Minibinder recognition of a ribbon-helix-helix protein

The target was a ribbon-helix-helix domain-containing protein. Its binding site was largely helical, flanked by loop residues near both ends of the chain, and the starting design, a 93-residue minibinder, met it mainly with its second helix.

Target sequence: MKSPVVKRSIVVAGHKTSVSLEEAFWNGMKEISGLRNMTLSELVGEIDGARQQGNLSSAIRLFVLDYFKSRAMAAIQPDKVPAQ

Starting design: MSLEDRIVEKAMKRHQPETAKAIRKFKRTKDPDQKQVAALKLSLAIIKAKPGAQKLIAREGRKHRLSKATQRRILKKWVRAHRRMIEKGLAEN

Every structure and outcome described here was computed rather than measured. Each step mutated the binder and compared the result with the parent, the best design up to that point.

1. Val37His/Ser43Thr replaced residues lying against target Glu22 and Phe25 (Val37) and Phe68 (Ser43). The variant greatly underperformed in silico and was dropped. No reliable pose emerged, so the cause remained unclear, although either larger side chain may have crowded the interface.

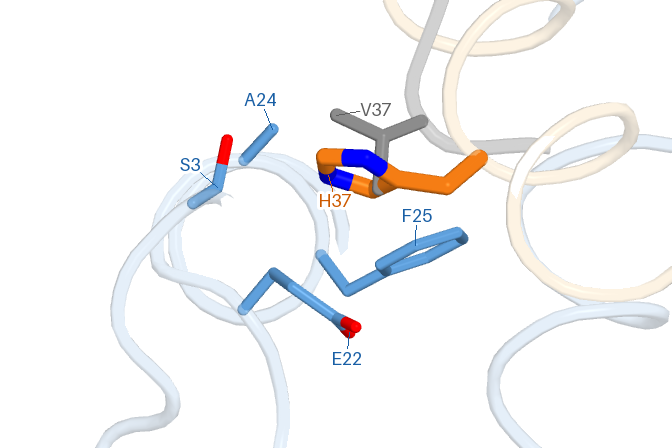
Val37His near target Glu22 and Phe25, with the old side chain gray, the new one orange and target residues blue. In every panel, a dashed line is a polar contact in that particular model; the text goes by what most predictions agree on, which may be fewer bonds.

2. In Ile47Gln/Ile57Val/Ala69Trp, only Ile47 had steadily touched the target, at Arg71 and Ala72. The variant outperformed in silico and became the parent. Gln47 kept that packing and hydrogen-bonded to Arg71. The pose also shifted, bringing binder Gln36 onto target Phe25, so the new bond could not take sole credit.

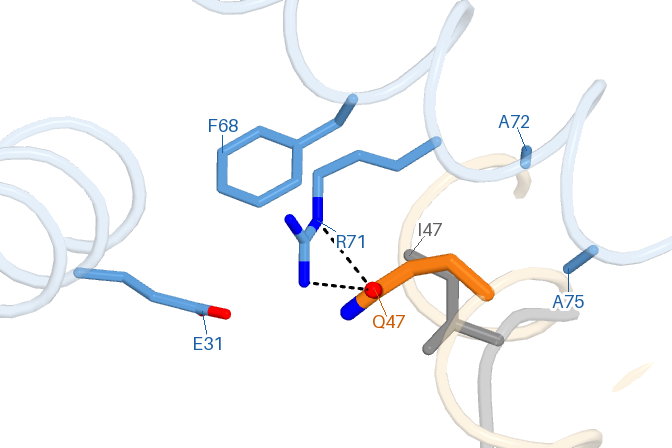
Ile47Gln near target Arg71 and Ala72.

3. Gln36Phe/Leu44Phe/Val79Phe altered the residues facing target Phe25, Phe68 and the Ile76–Pro78 stretch, respectively. Binding was predicted to weaken sharply, and the parent stayed. The complex could not be modelled with confidence, perhaps because the rigid rings needed more room than the interface offered.

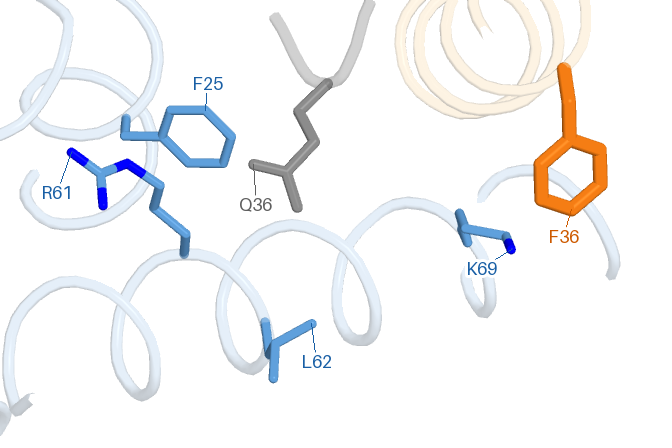
Gln36Phe overlaid on the parent's pose, near target Phe25, Arg61 and Leu62.

4. Gln34Glu/Ala39Glu changed Gln34, which touched target Lys2 and hydrogen-bonded to the Ser3 backbone, and Ala39, which rested on target Leu65. The pair was predicted to strengthen binding and was carried forward. Glu34 added a hydrogen bond to Ser3, while Glu39 kept Leu65 and formed a salt bridge with Lys69. Both acids probably suited their lysine neighbours.

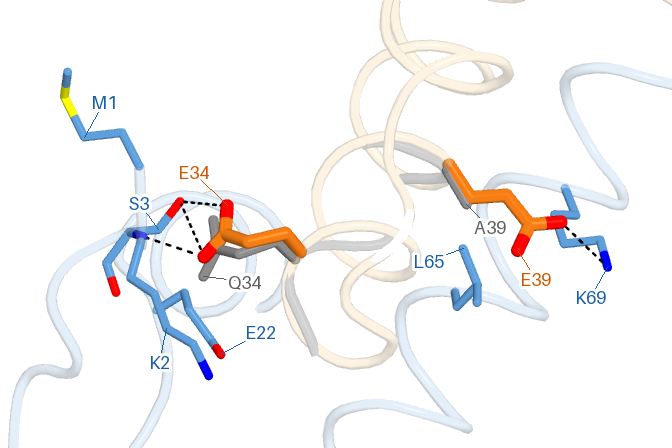
Gln34Glu/Ala39Glu near target Lys2, Ser3, Leu65 and Lys69.

5. Leu40Met/Ile46Leu/Arg83Phe replaced Leu40, nestled among target Ala24, Phe25, Val64 and Phe68, together with the residues touching target Ala72 and Ile76. This design fell far below the parent in silico and was discarded. Its pose was uncertain, but the result suggested that hydrophobicity without the matching shape was insufficient.

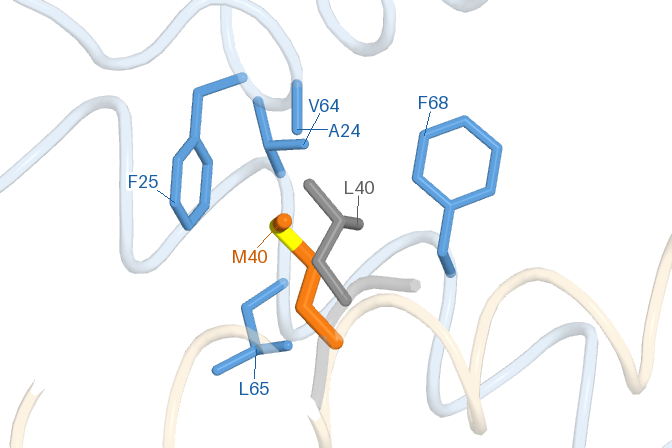
Leu40Met overlaid on the parent's pose, among target Ala24, Phe25, Val64 and Phe68.

6. Gln36Asn/Leu40Ala/Arg80Tyr shortened the side chains at target Phe25 and in the adjoining hydrophobic patch, and replaced an arginine lying on target Pro78. Predicted binding was much weaker, leaving the parent in place. No dependable pose was found, though alanine would plausibly leave a cavity where leucine had been.

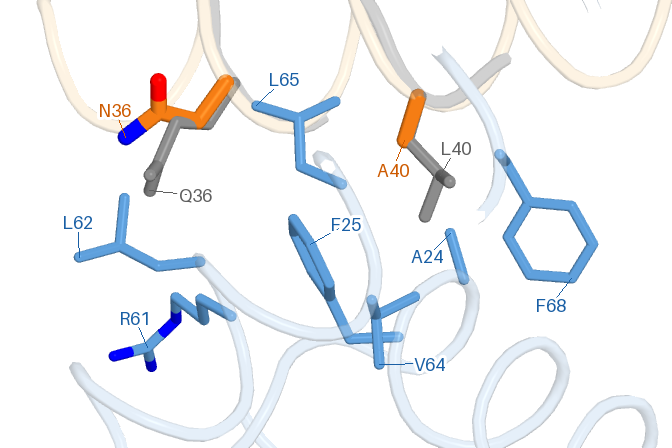
Gln36Asn/Leu40Ala overlaid on the parent's pose, near target Phe25, Val64 and Phe68.

7. Gln36Tyr/Glu39Ala/Leu40Ile/Arg80Asn changed those same positions and the glutamate paired with target Lys69. The variant underperformed badly in silico and was not kept. Alanine could not form the salt bridge, but without a trustworthy pose the loss could not be assigned to any one mutation.

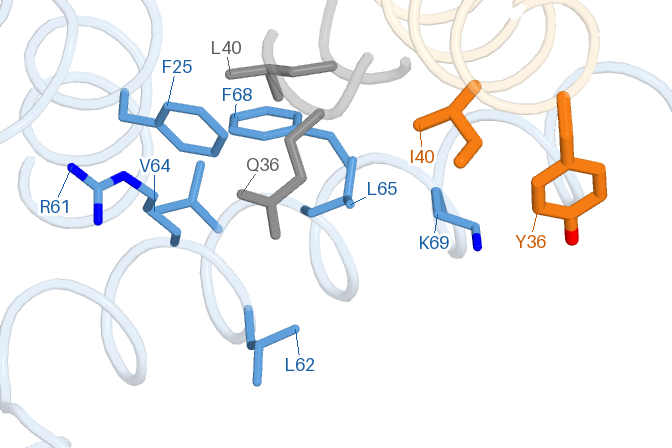
Gln36Tyr/Leu40Ile overlaid on the parent's pose, near target Phe25, Leu65 and Phe68.

8. His15Asn/Gln47Ile combined a position lacking steady target contact with the glutamine hydrogen-bonded to target Arg71. The variant roughly matched the parent in silico and did not replace it. Ile47 gave up the hydrogen bond but reached Phe68, while binder Glu39 lost its bridge to target Lys69. Added packing may have offset the polar losses.

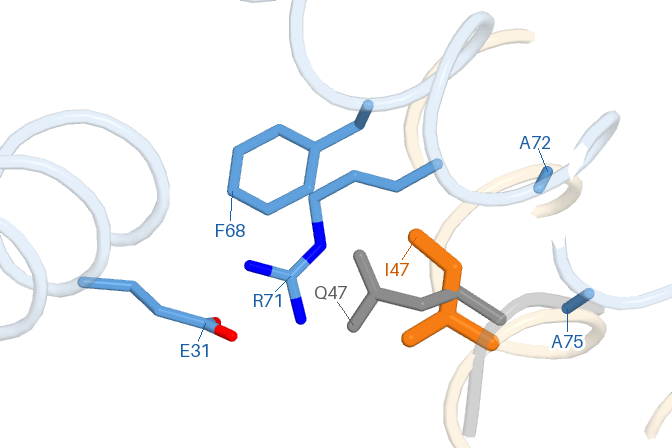
Gln47Ile near target Phe68, Arg71 and Ala72.

9. Asp31Phe/Glu39Leu/Leu40Val/Gln47Leu replaced the partners of target Lys2, Lys69, the hydrophobic patch and Arg71, respectively. The set was predicted to weaken binding greatly and was rejected. The salt bridges of binder positions 31 and 39 vanished, and the shorter Val40 touched Leu65 but lost Ala24 and Phe68. Poorer charge pairing and poorer filling probably both mattered.

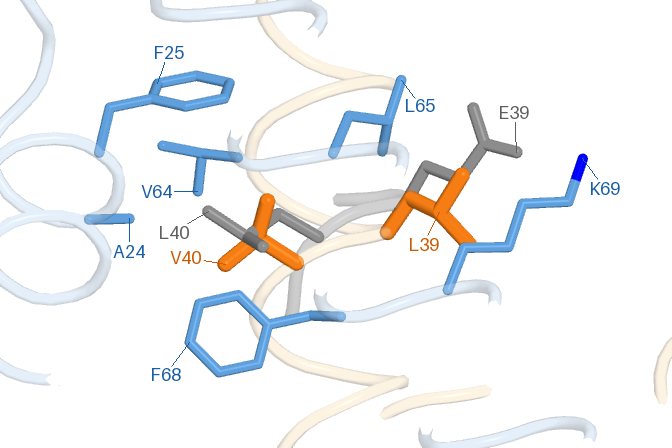
Glu39Leu/Leu40Val near target Ala24, Leu65, Phe68 and Lys69.

10. Asp33His/Gln36Tyr exchanged an aspartate salt-bridged to target Lys2 and the glutamine on target Phe25. It underperformed in silico, so the parent remained. His33 hydrogen-bonded to Glu22 instead, Tyr36 only grazed Phe25 and Leu65, and binder Val37 lost Phe25. The ring apparently supplied little packing in return.

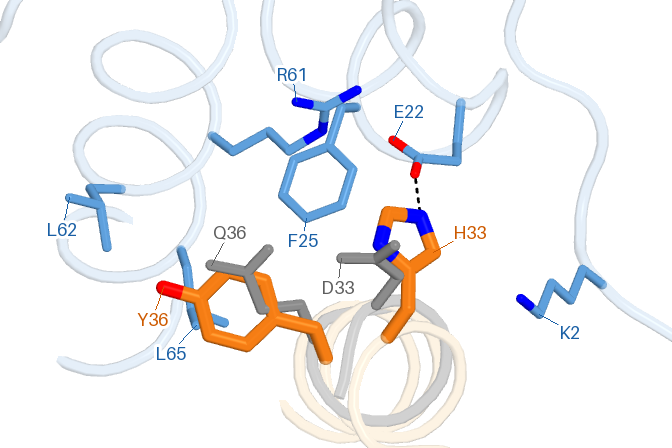
Asp33His/Gln36Tyr near target Lys2, Glu22, Phe25 and Leu65.

11. In Gln36Glu/Lys50Ala/Arg65Gly/Trp78Phe, Gln36 had touched target Phe25 and Lys50 target Ala75; the others had no steady contact. Predicted binding was essentially unchanged, and the parent was retained. Glu36 left Phe25 for Leu65 and a salt bridge with Arg61, while Ala50 scarcely reached Ala75. Gains and losses may have cancelled.

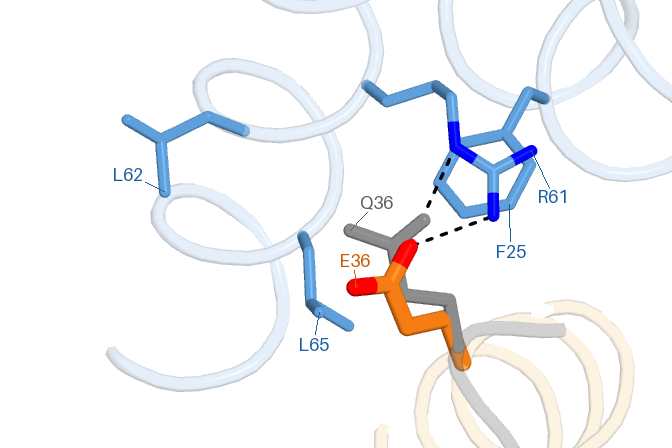
Gln36Glu near target Phe25, Arg61 and Leu65.

12. Val37Tyr/Val79His replaced valines packed against target Glu22 and Phe25, and against target Ile76–Pro78. The variant underperformed by a wide margin in silico and was set aside. Tyr37 extended to Ser3 and Ala24, and His79 traded packing for backbone hydrogen bonds to Ala75 and Gln77. Binder Ser43 and Lys50 lost contacts, suggesting that the rings disturbed the fit.

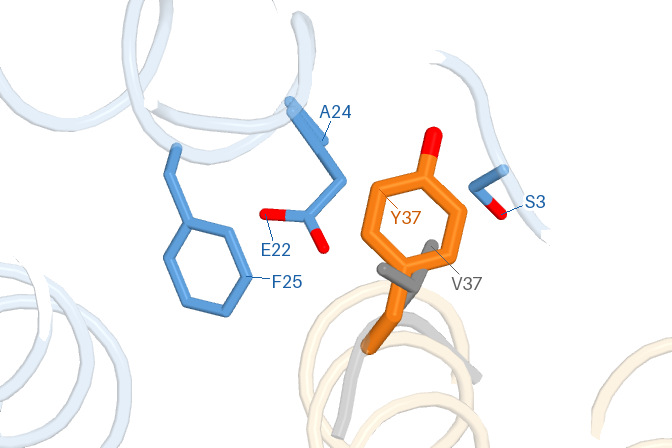
Val37Tyr near target Ser3, Glu22, Ala24 and Phe25.

13. Gln36Met/Gln47Ile/Lys50Ala/Pro51Glu changed the residues at target Phe25, Arg71 and Ala75, plus a proline without steady contact. The combination outperformed in silico and became the new parent. Met36 spread across Phe25, Arg61 and Leu62, Ile47 reached Phe68, and Glu51 formed a salt bridge with Arg71. Hydrophobic packing and a charged partner for Arg71 could now coexist, a plausible source of the gain, though no mutation was tested alone.

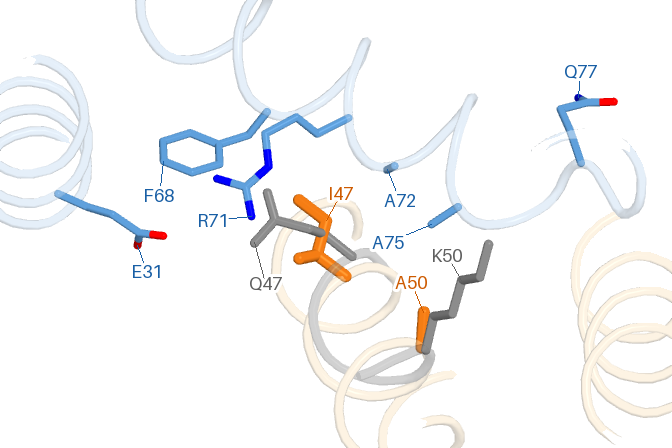
Gln47Ile/Lys50Ala near target Phe68, Arg71, Ala72 and Ala75.

14. Glu34Met/Ile47Phe replaced the glutamate hydrogen-bonded to target Ser3 and the isoleucine on target Phe68, Arg71 and Ala72. The pair was predicted to weaken binding and was not adopted. Met34 kept its packing without the hydrogen bonds, Phe47 moved from Ala72 to Leu35, and binder Glu51 lost Arg71. These polar losses probably outweighed a new bridge between binder Lys48 and target Glu31.

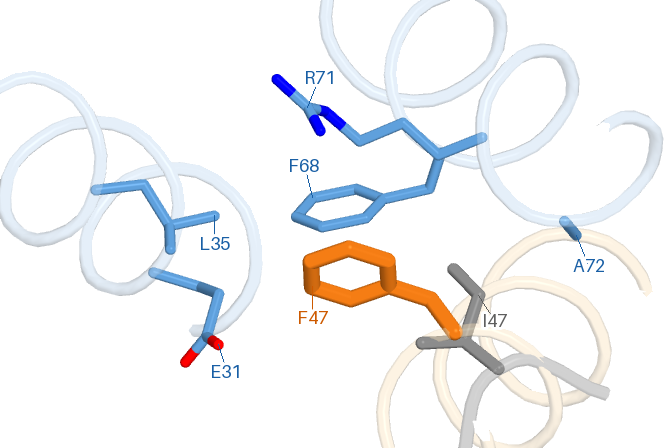
Ile47Phe near target Leu35, Phe68, Arg71 and Ala72.

15. Asp31Asn/Asp33Glu/Val37Leu/Ile46Thr altered both aspartates paired with target Lys2 and the residues on target Glu22 and Phe25 (Val37) and Ala72 (Ile46). The variant performed about as well as the parent, which stayed. Both salt bridges disappeared, but Leu37 preserved its contacts and Thr46 added Ile76. The bridges therefore seemed dispensable in this setting.

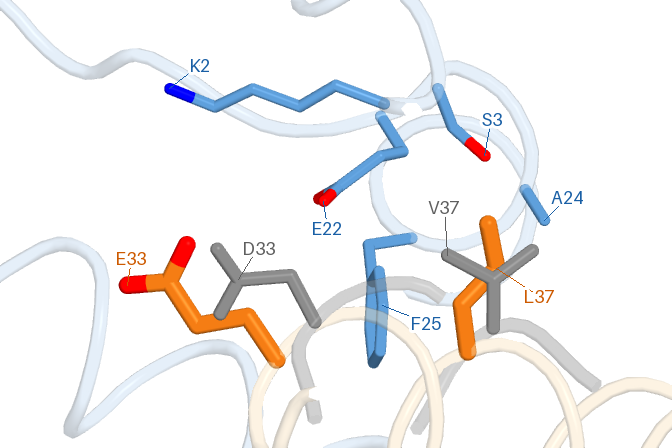
Asp33Glu/Val37Leu near target Lys2, Glu22 and Phe25.

16. Asp33Glu/Leu40Ile/Glu51Arg/Arg72Met replaced the partners of target Lys2, the hydrophobic patch, Arg71 and the Val81–Ala83 tail, respectively. A large loss of binding was predicted, and the variant was discarded. Glu33 lay near Glu22 and Arg51 near Arg71, probably causing repulsion. Ile40 touched only Phe25 and Leu65, and Met72 lacked the arginine's backbone hydrogen bonds.

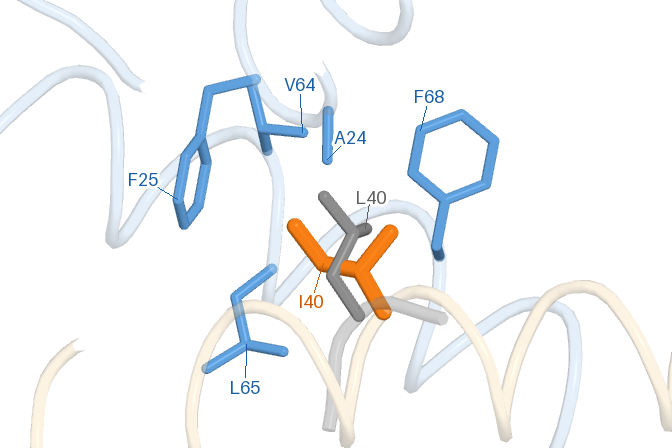
Leu40Ile near target Ala24, Phe25, Val64, Leu65 and Phe68.

The best design came from step 13 and incorporated steps 2 and 4. It had a confidently modelled interface and far outperformed the starting design in silico.

Final design: MSLEDRIVEKAMKRHQPETAKAIRKFKRTKDPDEKMVAELKLSLAIIKAAEGAQKLVAREGRKHRLSKWTQRRILKKWVRAHRRMIEKGLAEN

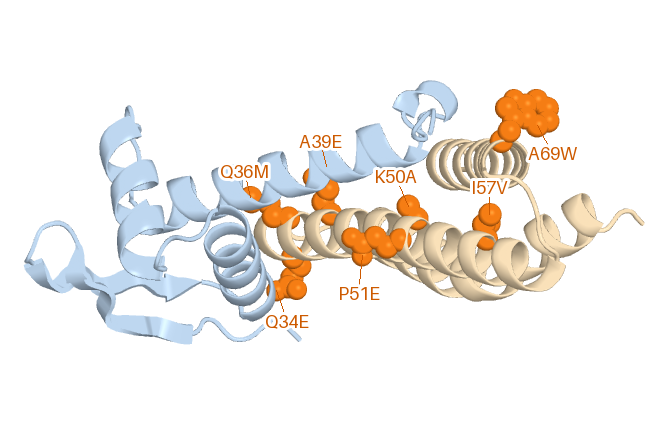
The final complex, with the target pale blue, the binder pale orange and side chains differing from the start as orange spheres.

The predictions favored an aliphatic face on the binder's second helix, centred on Leu40 against target Ala24, Phe25, Val64 and Phe68. Every variant replacing that leucine fared far worse, although all carried other mutations. Around it, the favored residues were flexible Met36, valine or leucine at 37, and Ser43, Leu44 and Ile47 along target Phe68.

At the margins, the predictions favored binder Glu34 beside target Lys2 and Ser3, Glu39 opposite Lys69, and Glu51 opposite Arg71. On the binder's third helix, Val79 packed on target Ile76–Pro78 and Val81, and Arg72 hydrogen-bonded to the tail's backbone. The changes to avoid, judging from these combined mutations, were reshaping position 40, placing rings at 36, 37, 47 or 79, and setting like charges face to face.